# Designing a minibinder for lipopolysaccharide heptosyltransferase 1

Target, from Gammaproteobacteria: MRVLIVKTSSMGDVLHTLPALTDAQQAIPGIKFDWVVEEGFAQIPSWHAAVERVIPVAIRRWRKAWFSAPIKAERKAFREALQAENYDAVIDAQGLVKSATLVTRLAHGVKHGMDWQTAREPLASLFYNRKHHIAKQQHAVERTHPANCLPKVWAIANHKPRAIMLSHSIS

Starting binder: MTRKEAIQKMYRLLDIIESFFEMKLEDYEDAEDDDDNKKFAEKAKKLYKKYKKISKKIYKKLDKLEQ

This is the structural model for those sequences.
Amino acid sequence: MRVLIVKTSSMGDVLHTLPALTDAQQAIPGIKFDWVVEEGFAQIPSWHAAVERVIPVAIRRWRKAWFSAPIKAERKAFREALQAENYDAVIDAQGLVKSATLVTRLAHGVKHGMDWQTAREPLASLFYNRKHHIAKQQHAVERTHPANCLPKVWAIANHKPRAIMLSHSIS
Amino acid sequence: MTRKEAIQKMYRLLDIIESFFEMKLEDYEDAEDDDDNKKFAEKAKKLYKKYKKISKKIYKKLDKLEQ
């Protein structure tokens, strides 16, 4: 089973995604991940043994010279690297239009993300095939765990009970 | 809603608009063999450049409000 993780920033959010990959690996032996991340944080995903590929983006830097030949070549190389794999699931854990449009829509696979009520930018939900509600449970400590933003891969494999499973696994 | 939260929402709206432009420009970047798509891509590129000039001014004003 091969899954694409779209979690590009911030550094803390990228760091906190690592335990969620470990939980997925325990639930689904042999699961492999590719991970789209901002170039400044690309070392972090490489620390996890289940991460097969790290695919860097540089959206802020690209936006400074979007039409220049070097940046067009970088954006094309990113798209080709992203599309070289057909994923069993594409999990957009950002909930932002920026990641939904520039990354998630381009990937091959079933797109998972936050629903309209959960996503930080509700319009991002228009780009997902499977939309998950993540309840705001309680204190910030429980809500900062990366698994709150990442759909459980075993829910995809079984029957897709969505936001309730993520909430229960954290509480 | 605090003033900081309102300003952050305005930054996010500018970013959302920029992202939709970029998505559509990318959709048409490889349309070299269709004249109608090339004309659309050229017009969209000009509109995006206009948007970036306007948004840069808005970003500067938002920065001042945040002070």

All structures and outcomes here are computed predictions, unverified by experiment.

## 1. M23K

How does M23K in the starting binder, our first parent, affect complex formation?

Prediction: Complex formation is strongly disfavoured. The binder's Met23, on helix 1, lies against the target's Thr101, Arg105 and Phe127 and forms a backbone-mediated hydrogen bond with Arg105. With lysine, the model cannot place the binder reliably. A positive charge probably suits neither the aromatic ring nor the neighbouring arginine.

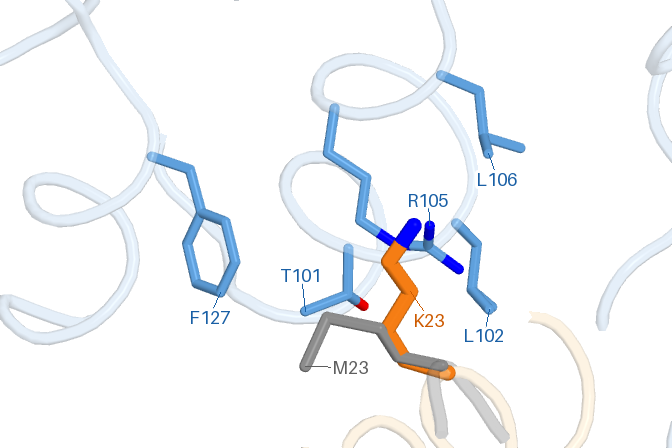
M23K overlaid on the parent's pose, with the old side chain gray, the new one orange, and target residues, including Thr101, Arg105 and Phe127, blue. In every panel, a dashed line is a polar contact in that particular model; some don't hold up in repeat predictions, and the text doesn't count them.

## 2. D15E and S19P

Do D15E and S19P together weaken or strengthen association?

Prediction: They weaken it greatly. The binder's Asp15 and Ser19 both bond to the target's Arg63. Glu15 makes no lasting contact, while Pro19 rests against Val97 and Lys98 without the hydrogen bond. The binder's Ile16 also loses Val97, and its Lys52 loses Arg63. Proline may distort helix 1, but the two replacements cannot be judged separately.

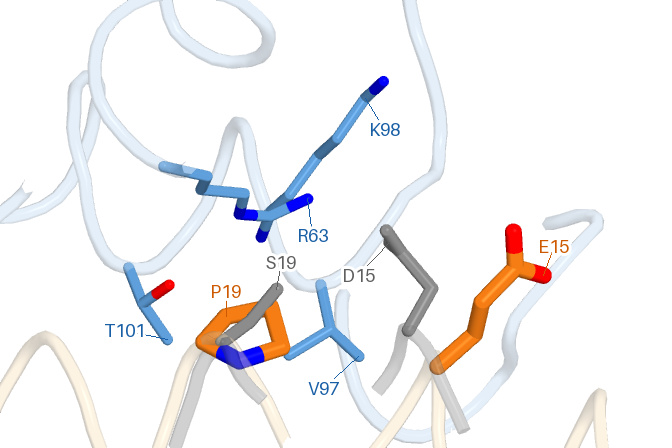
S19P and D15E near the target's Arg63, Val97 and Lys98.

## 3. F20Q

Is binding stronger or weaker with F20Q?

Prediction: Much weaker. The binder's Phe20 sits against the target's Val97 and Phe127, and the glutamine variant has no dependable docked position. A polar amide is probably a poor substitute for a ring on this hydrophobic patch.

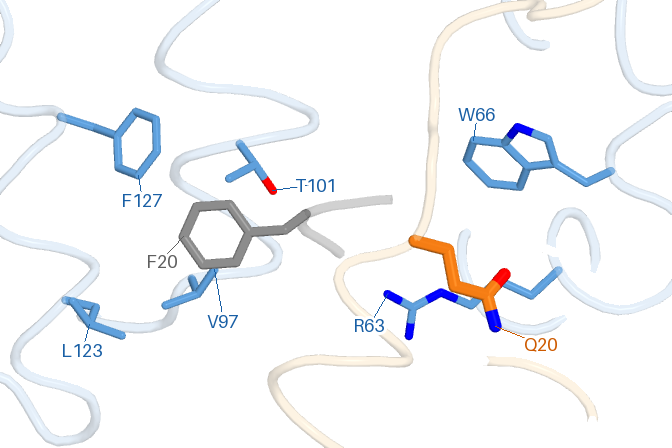
F20Q overlaid on the parent's pose, near the target's Val97 and Phe127.

## 4. D30G

Is D30G a gain, a loss or a wash?

Prediction: A wash. The binder's Asp30, late in helix 1, forms a salt bridge with the target's Arg79. Glycine gives up that contact, so the bridge appears dispensable.

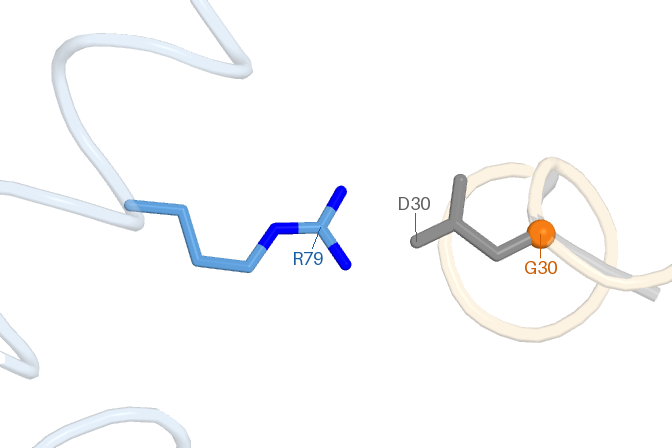
D30G beside the target's Arg79.

## 5. R12L

How does R12L compare with the parent?

Prediction: It probably underperforms. The binder's Arg12 lies near the like charge of the target's Arg120. Leucine removes that repulsion and touches Arg120, while the binder's Asp30 loses its salt bridge. Since that bridge seems dispensable, the contacts leave the decline unexplained.

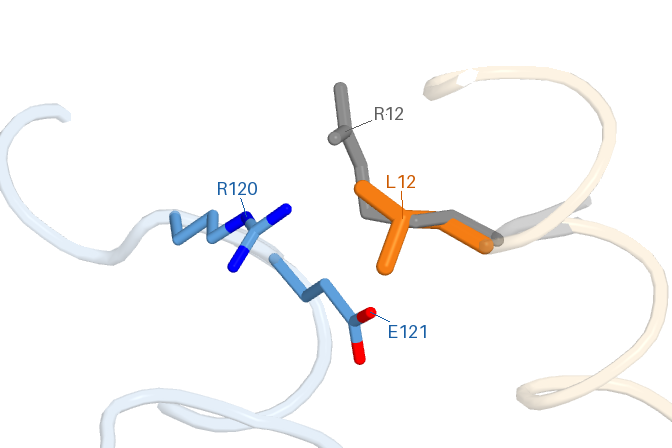
R12L near the target's Arg120 and Glu121.

## 6. I16Y

Would dropping I16Y mean missing a better binder?

Prediction: No, binding declines. The binder's Ile16 contacts the target's Val97 and Glu121. Tyrosine keeps both and reaches Leu123, but the binder's Ser19 loses Val97. The larger ring may disturb the fit of the neighbouring helical turn.

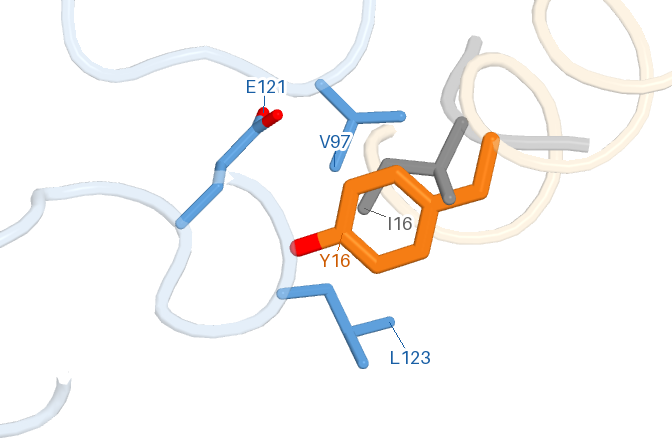
I16Y among the target's Val97, Glu121 and Leu123.

## 7. D30E

What does D30E do to complex formation?

Prediction: It leaves it essentially unaffected. The binder's Glu30 pairs with the target's Arg79 just as aspartate does, and the longer acid brings no evident advantage.

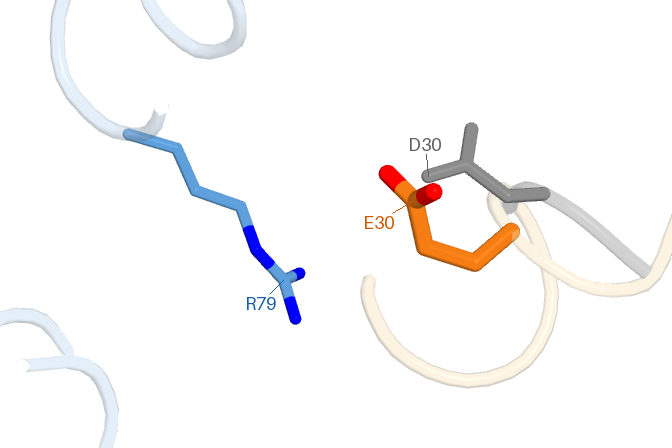
D30E beside the target's Arg79.

## 8. F20M and Y48L

Does combining F20M with Y48L strengthen or weaken association?

Prediction: It weakens it. The binder's Met20 still meets the target's Val97 and Phe127, and Leu48, on helix 2, still meets Phe67. The binder's Glu18, however, loses its salt bridge to Arg63. Aromatic rings may fit these surfaces better, though either replacement could be responsible.

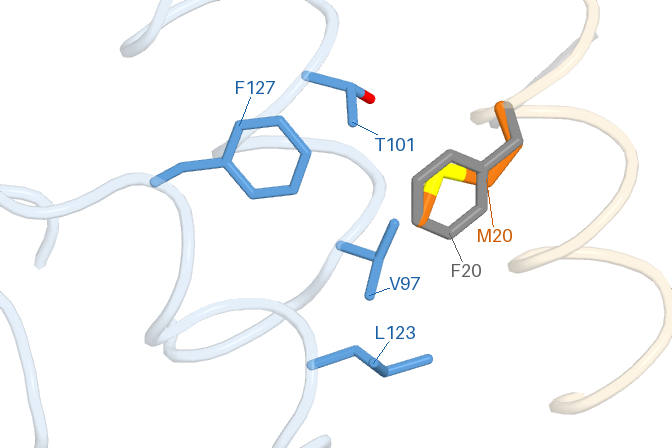
F20M near the target's Val97 and Phe127.

## 9. D30A

Which word fits binding with D30A, stronger or weaker?

Prediction: Stronger. The binder's Ala30 only grazes the target's Arg79, abandoning the salt bridge. Elsewhere on the binder, Phe20 gains contact with Thr101, while Lys52 loses its hydrogen bond to the backbone of Arg63. Alanine favours helices more than aspartate or glycine does, which may help, but glutamate also suits helices and gives no gain, so the explanation is incomplete. This variant becomes the parent.

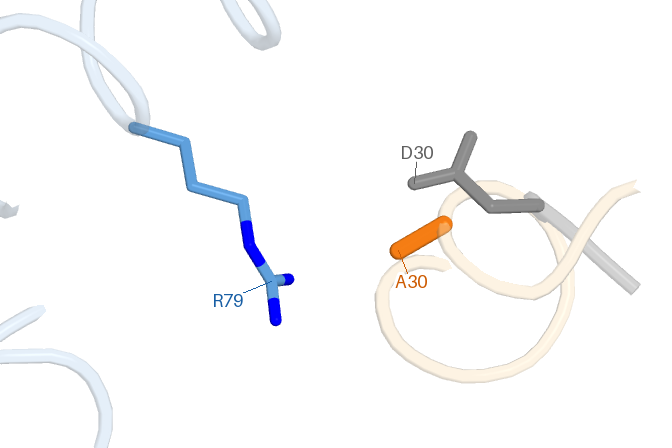
D30A beside the target's Arg79.

## 10. E26M and K49L

Are E26M and K49L together a gain, a loss or a wash?

Prediction: A gain. The binder's Glu26 touches the target's Trp66 and forms a salt bridge with Arg75. Methionine keeps Trp66, gives up Arg75 and makes a backbone-mediated hydrogen bond with Arg79. On helix 2, Leu49 contacts the target's Phe67 as lysine does, and the binder's Leu25 now reaches Trp66 too.

Nonpolar side chains plausibly suit this aromatic loop better than charged ones, although neither replacement can be credited alone. Both join D30A in the new parent.

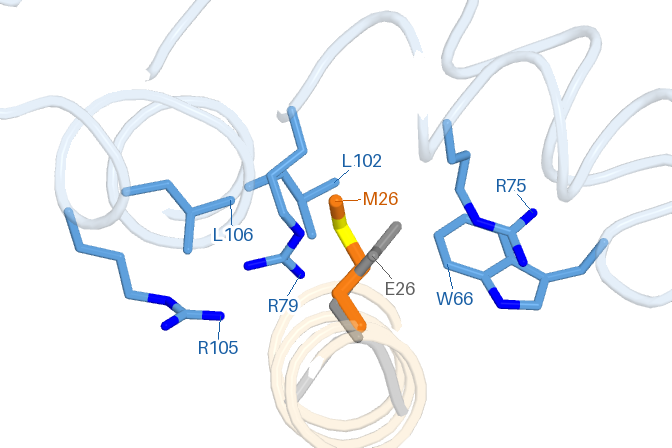
E26M near the target's Trp66, Arg75 and Arg79.

## 11. R12M

How does R12M fare against the parent?

Prediction: It probably matches it. In this parent, the binder's Arg12 is near the target's Arg120 but also forms a salt bridge with Glu121. Methionine touches both without a charge, so the lost attraction and relieved repulsion may cancel. Why leucine fares worse, in the earlier parent, remains unclear.

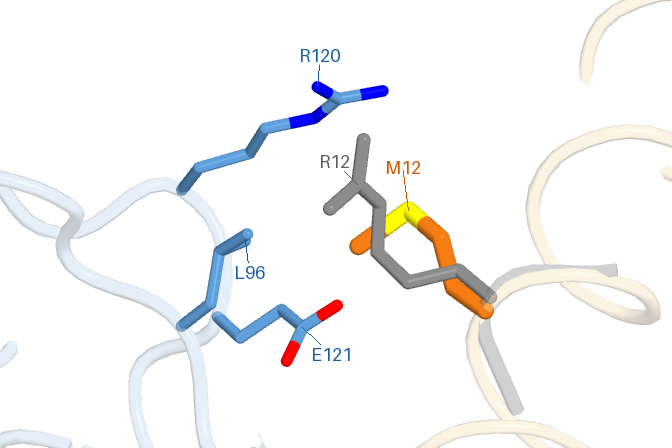
R12M near the target's Arg120 and Glu121.

## 12. I54A

Would leaving out I54A forfeit a better binder?

Prediction: No, it binds about equally well. Neither isoleucine nor alanine at this position on the binder's helix 2 makes sustained contact with the target.

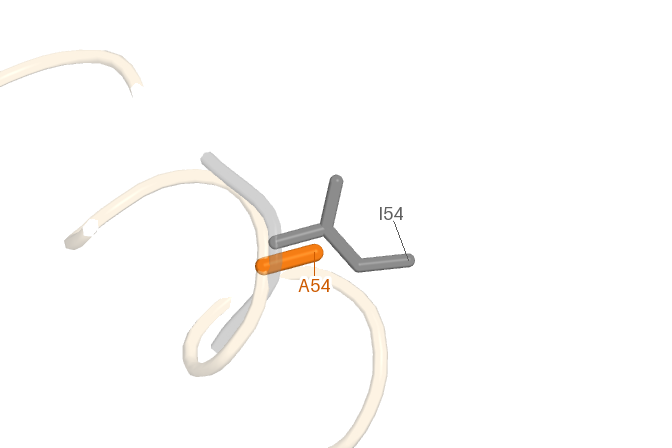
I54A, with no target residue close enough to show.

## 13. R12M and I54A

How does pairing R12M with I54A affect complex formation?

Prediction: It is about as favourable as before. The binder's Met12 again trades the salt bridge for uncharged contact with the target's Arg120 and Glu121, and Ala54 stays out of the interface. The replacements are neutral together as well as apart.

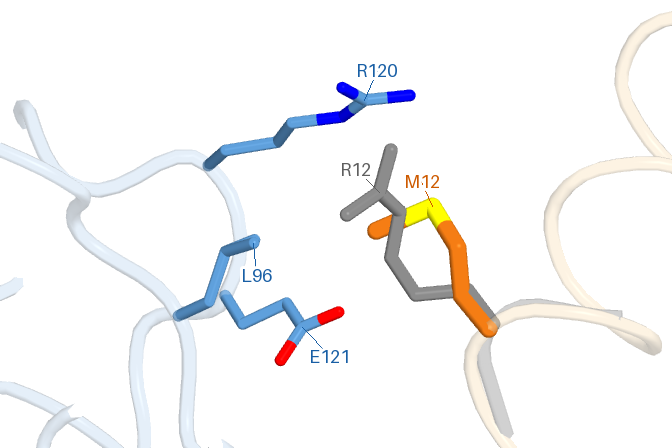
R12M in the double variant, near the target's Arg120 and Glu121.

## 14. L13I

Does L13I weaken or strengthen association?

Prediction: It does neither. Although position 13 is on the binder's helix 1, neither leucine nor its isomer engages the target consistently.

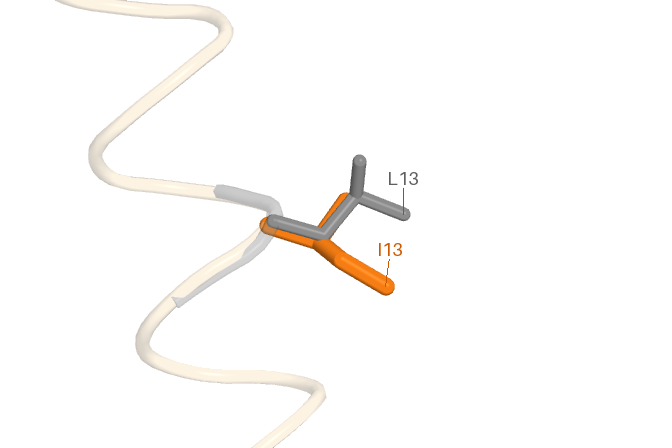
L13I, with no target residue within drawing range.

## 15. R12K and E22Y

With R12K and E22Y, is binding stronger or weaker?

Prediction: Weaker. The binder's Lys12 touches the target's Glu121 without arginine's salt bridge. Tyr22 keeps glutamate's contacts with Arg63 and Trp66 but cannot form its salt bridge to Arg63. Elsewhere on the binder, Glu18 loses Arg63, Met26 shifts from Trp66 to Leu106, and Ser19 gains Lys98. Losing two acidic partners of Arg63 is a plausible cause, but neither replacement is tested alone.

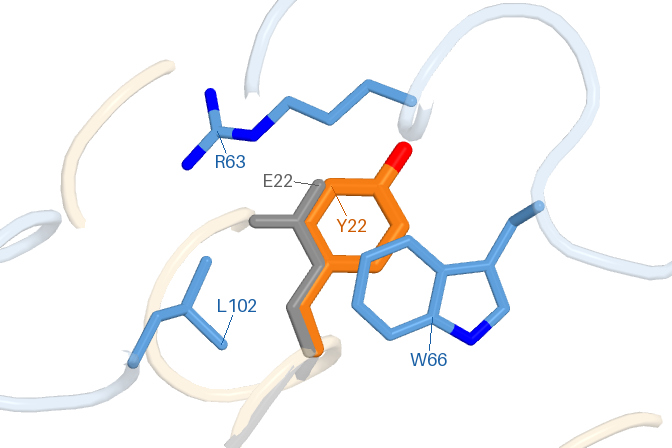
E22Y near the target's Arg63 and Trp66.

## 16. K61I

Does K61I amount to a gain, a loss or a wash?

Prediction: A wash. Position 61, late in the binder's helix 2, has no persistent target contact with either side chain, which may be why removing its charge matters little.

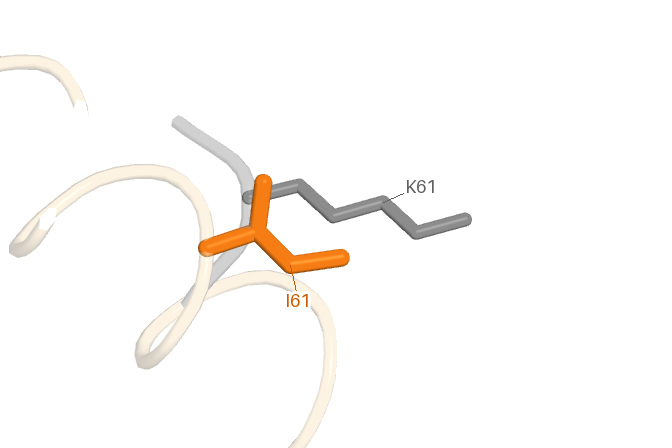
K61I, with no target residue near enough to appear.

## What the target wants

The best design carries D30A, E26M and K49L. It is predicted to bind better than the start, with a confidently modelled interface.

Final binder: MTRKEAIQKMYRLLDIIESFFEMKLMDYEAAEDDDDNKKFAEKAKKLYLKYKKISKKIYKKLDKLEQ

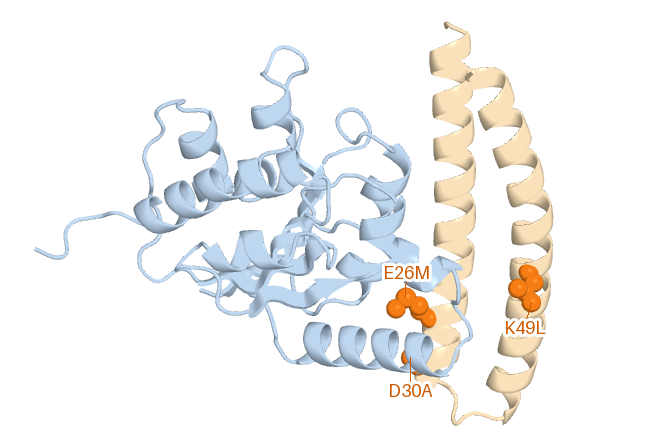
The final complex, with the target pale blue, the binder pale orange and the replaced side chains as orange spheres.

The predictions favour a hydrophobic centre on helix 1, with the binder's Ile16, Phe20 and Met23 covering the target's Val97, Thr101 and Phe127. They also favour a largely nonpolar surface from the binder's Leu25, Met26, Tyr48 and Leu49 against the target's Trp66 and Phe67.

Polar contacts surround these patches. The binder's Asp15, Glu18, Ser19 and Glu22 engage the target's Arg63, while its Asp27, Glu29 and Glu32 pair with Arg105, Arg75 and Lys72, respectively. Not every target arginine needs an acid, however: opposite Arg79, alanine is preferred at binder position 30.

The predictions argue against glutamine at binder position 20, lysine at 23, tyrosine at 16 and leucine at 12, although methionine is tolerated at 12. Combined replacements that strip acidic partners from Arg63, including the pair that puts proline in helix 1, also fare poorly. The replacements tried away from the interface, at 13, 54 and 61, make little predicted difference.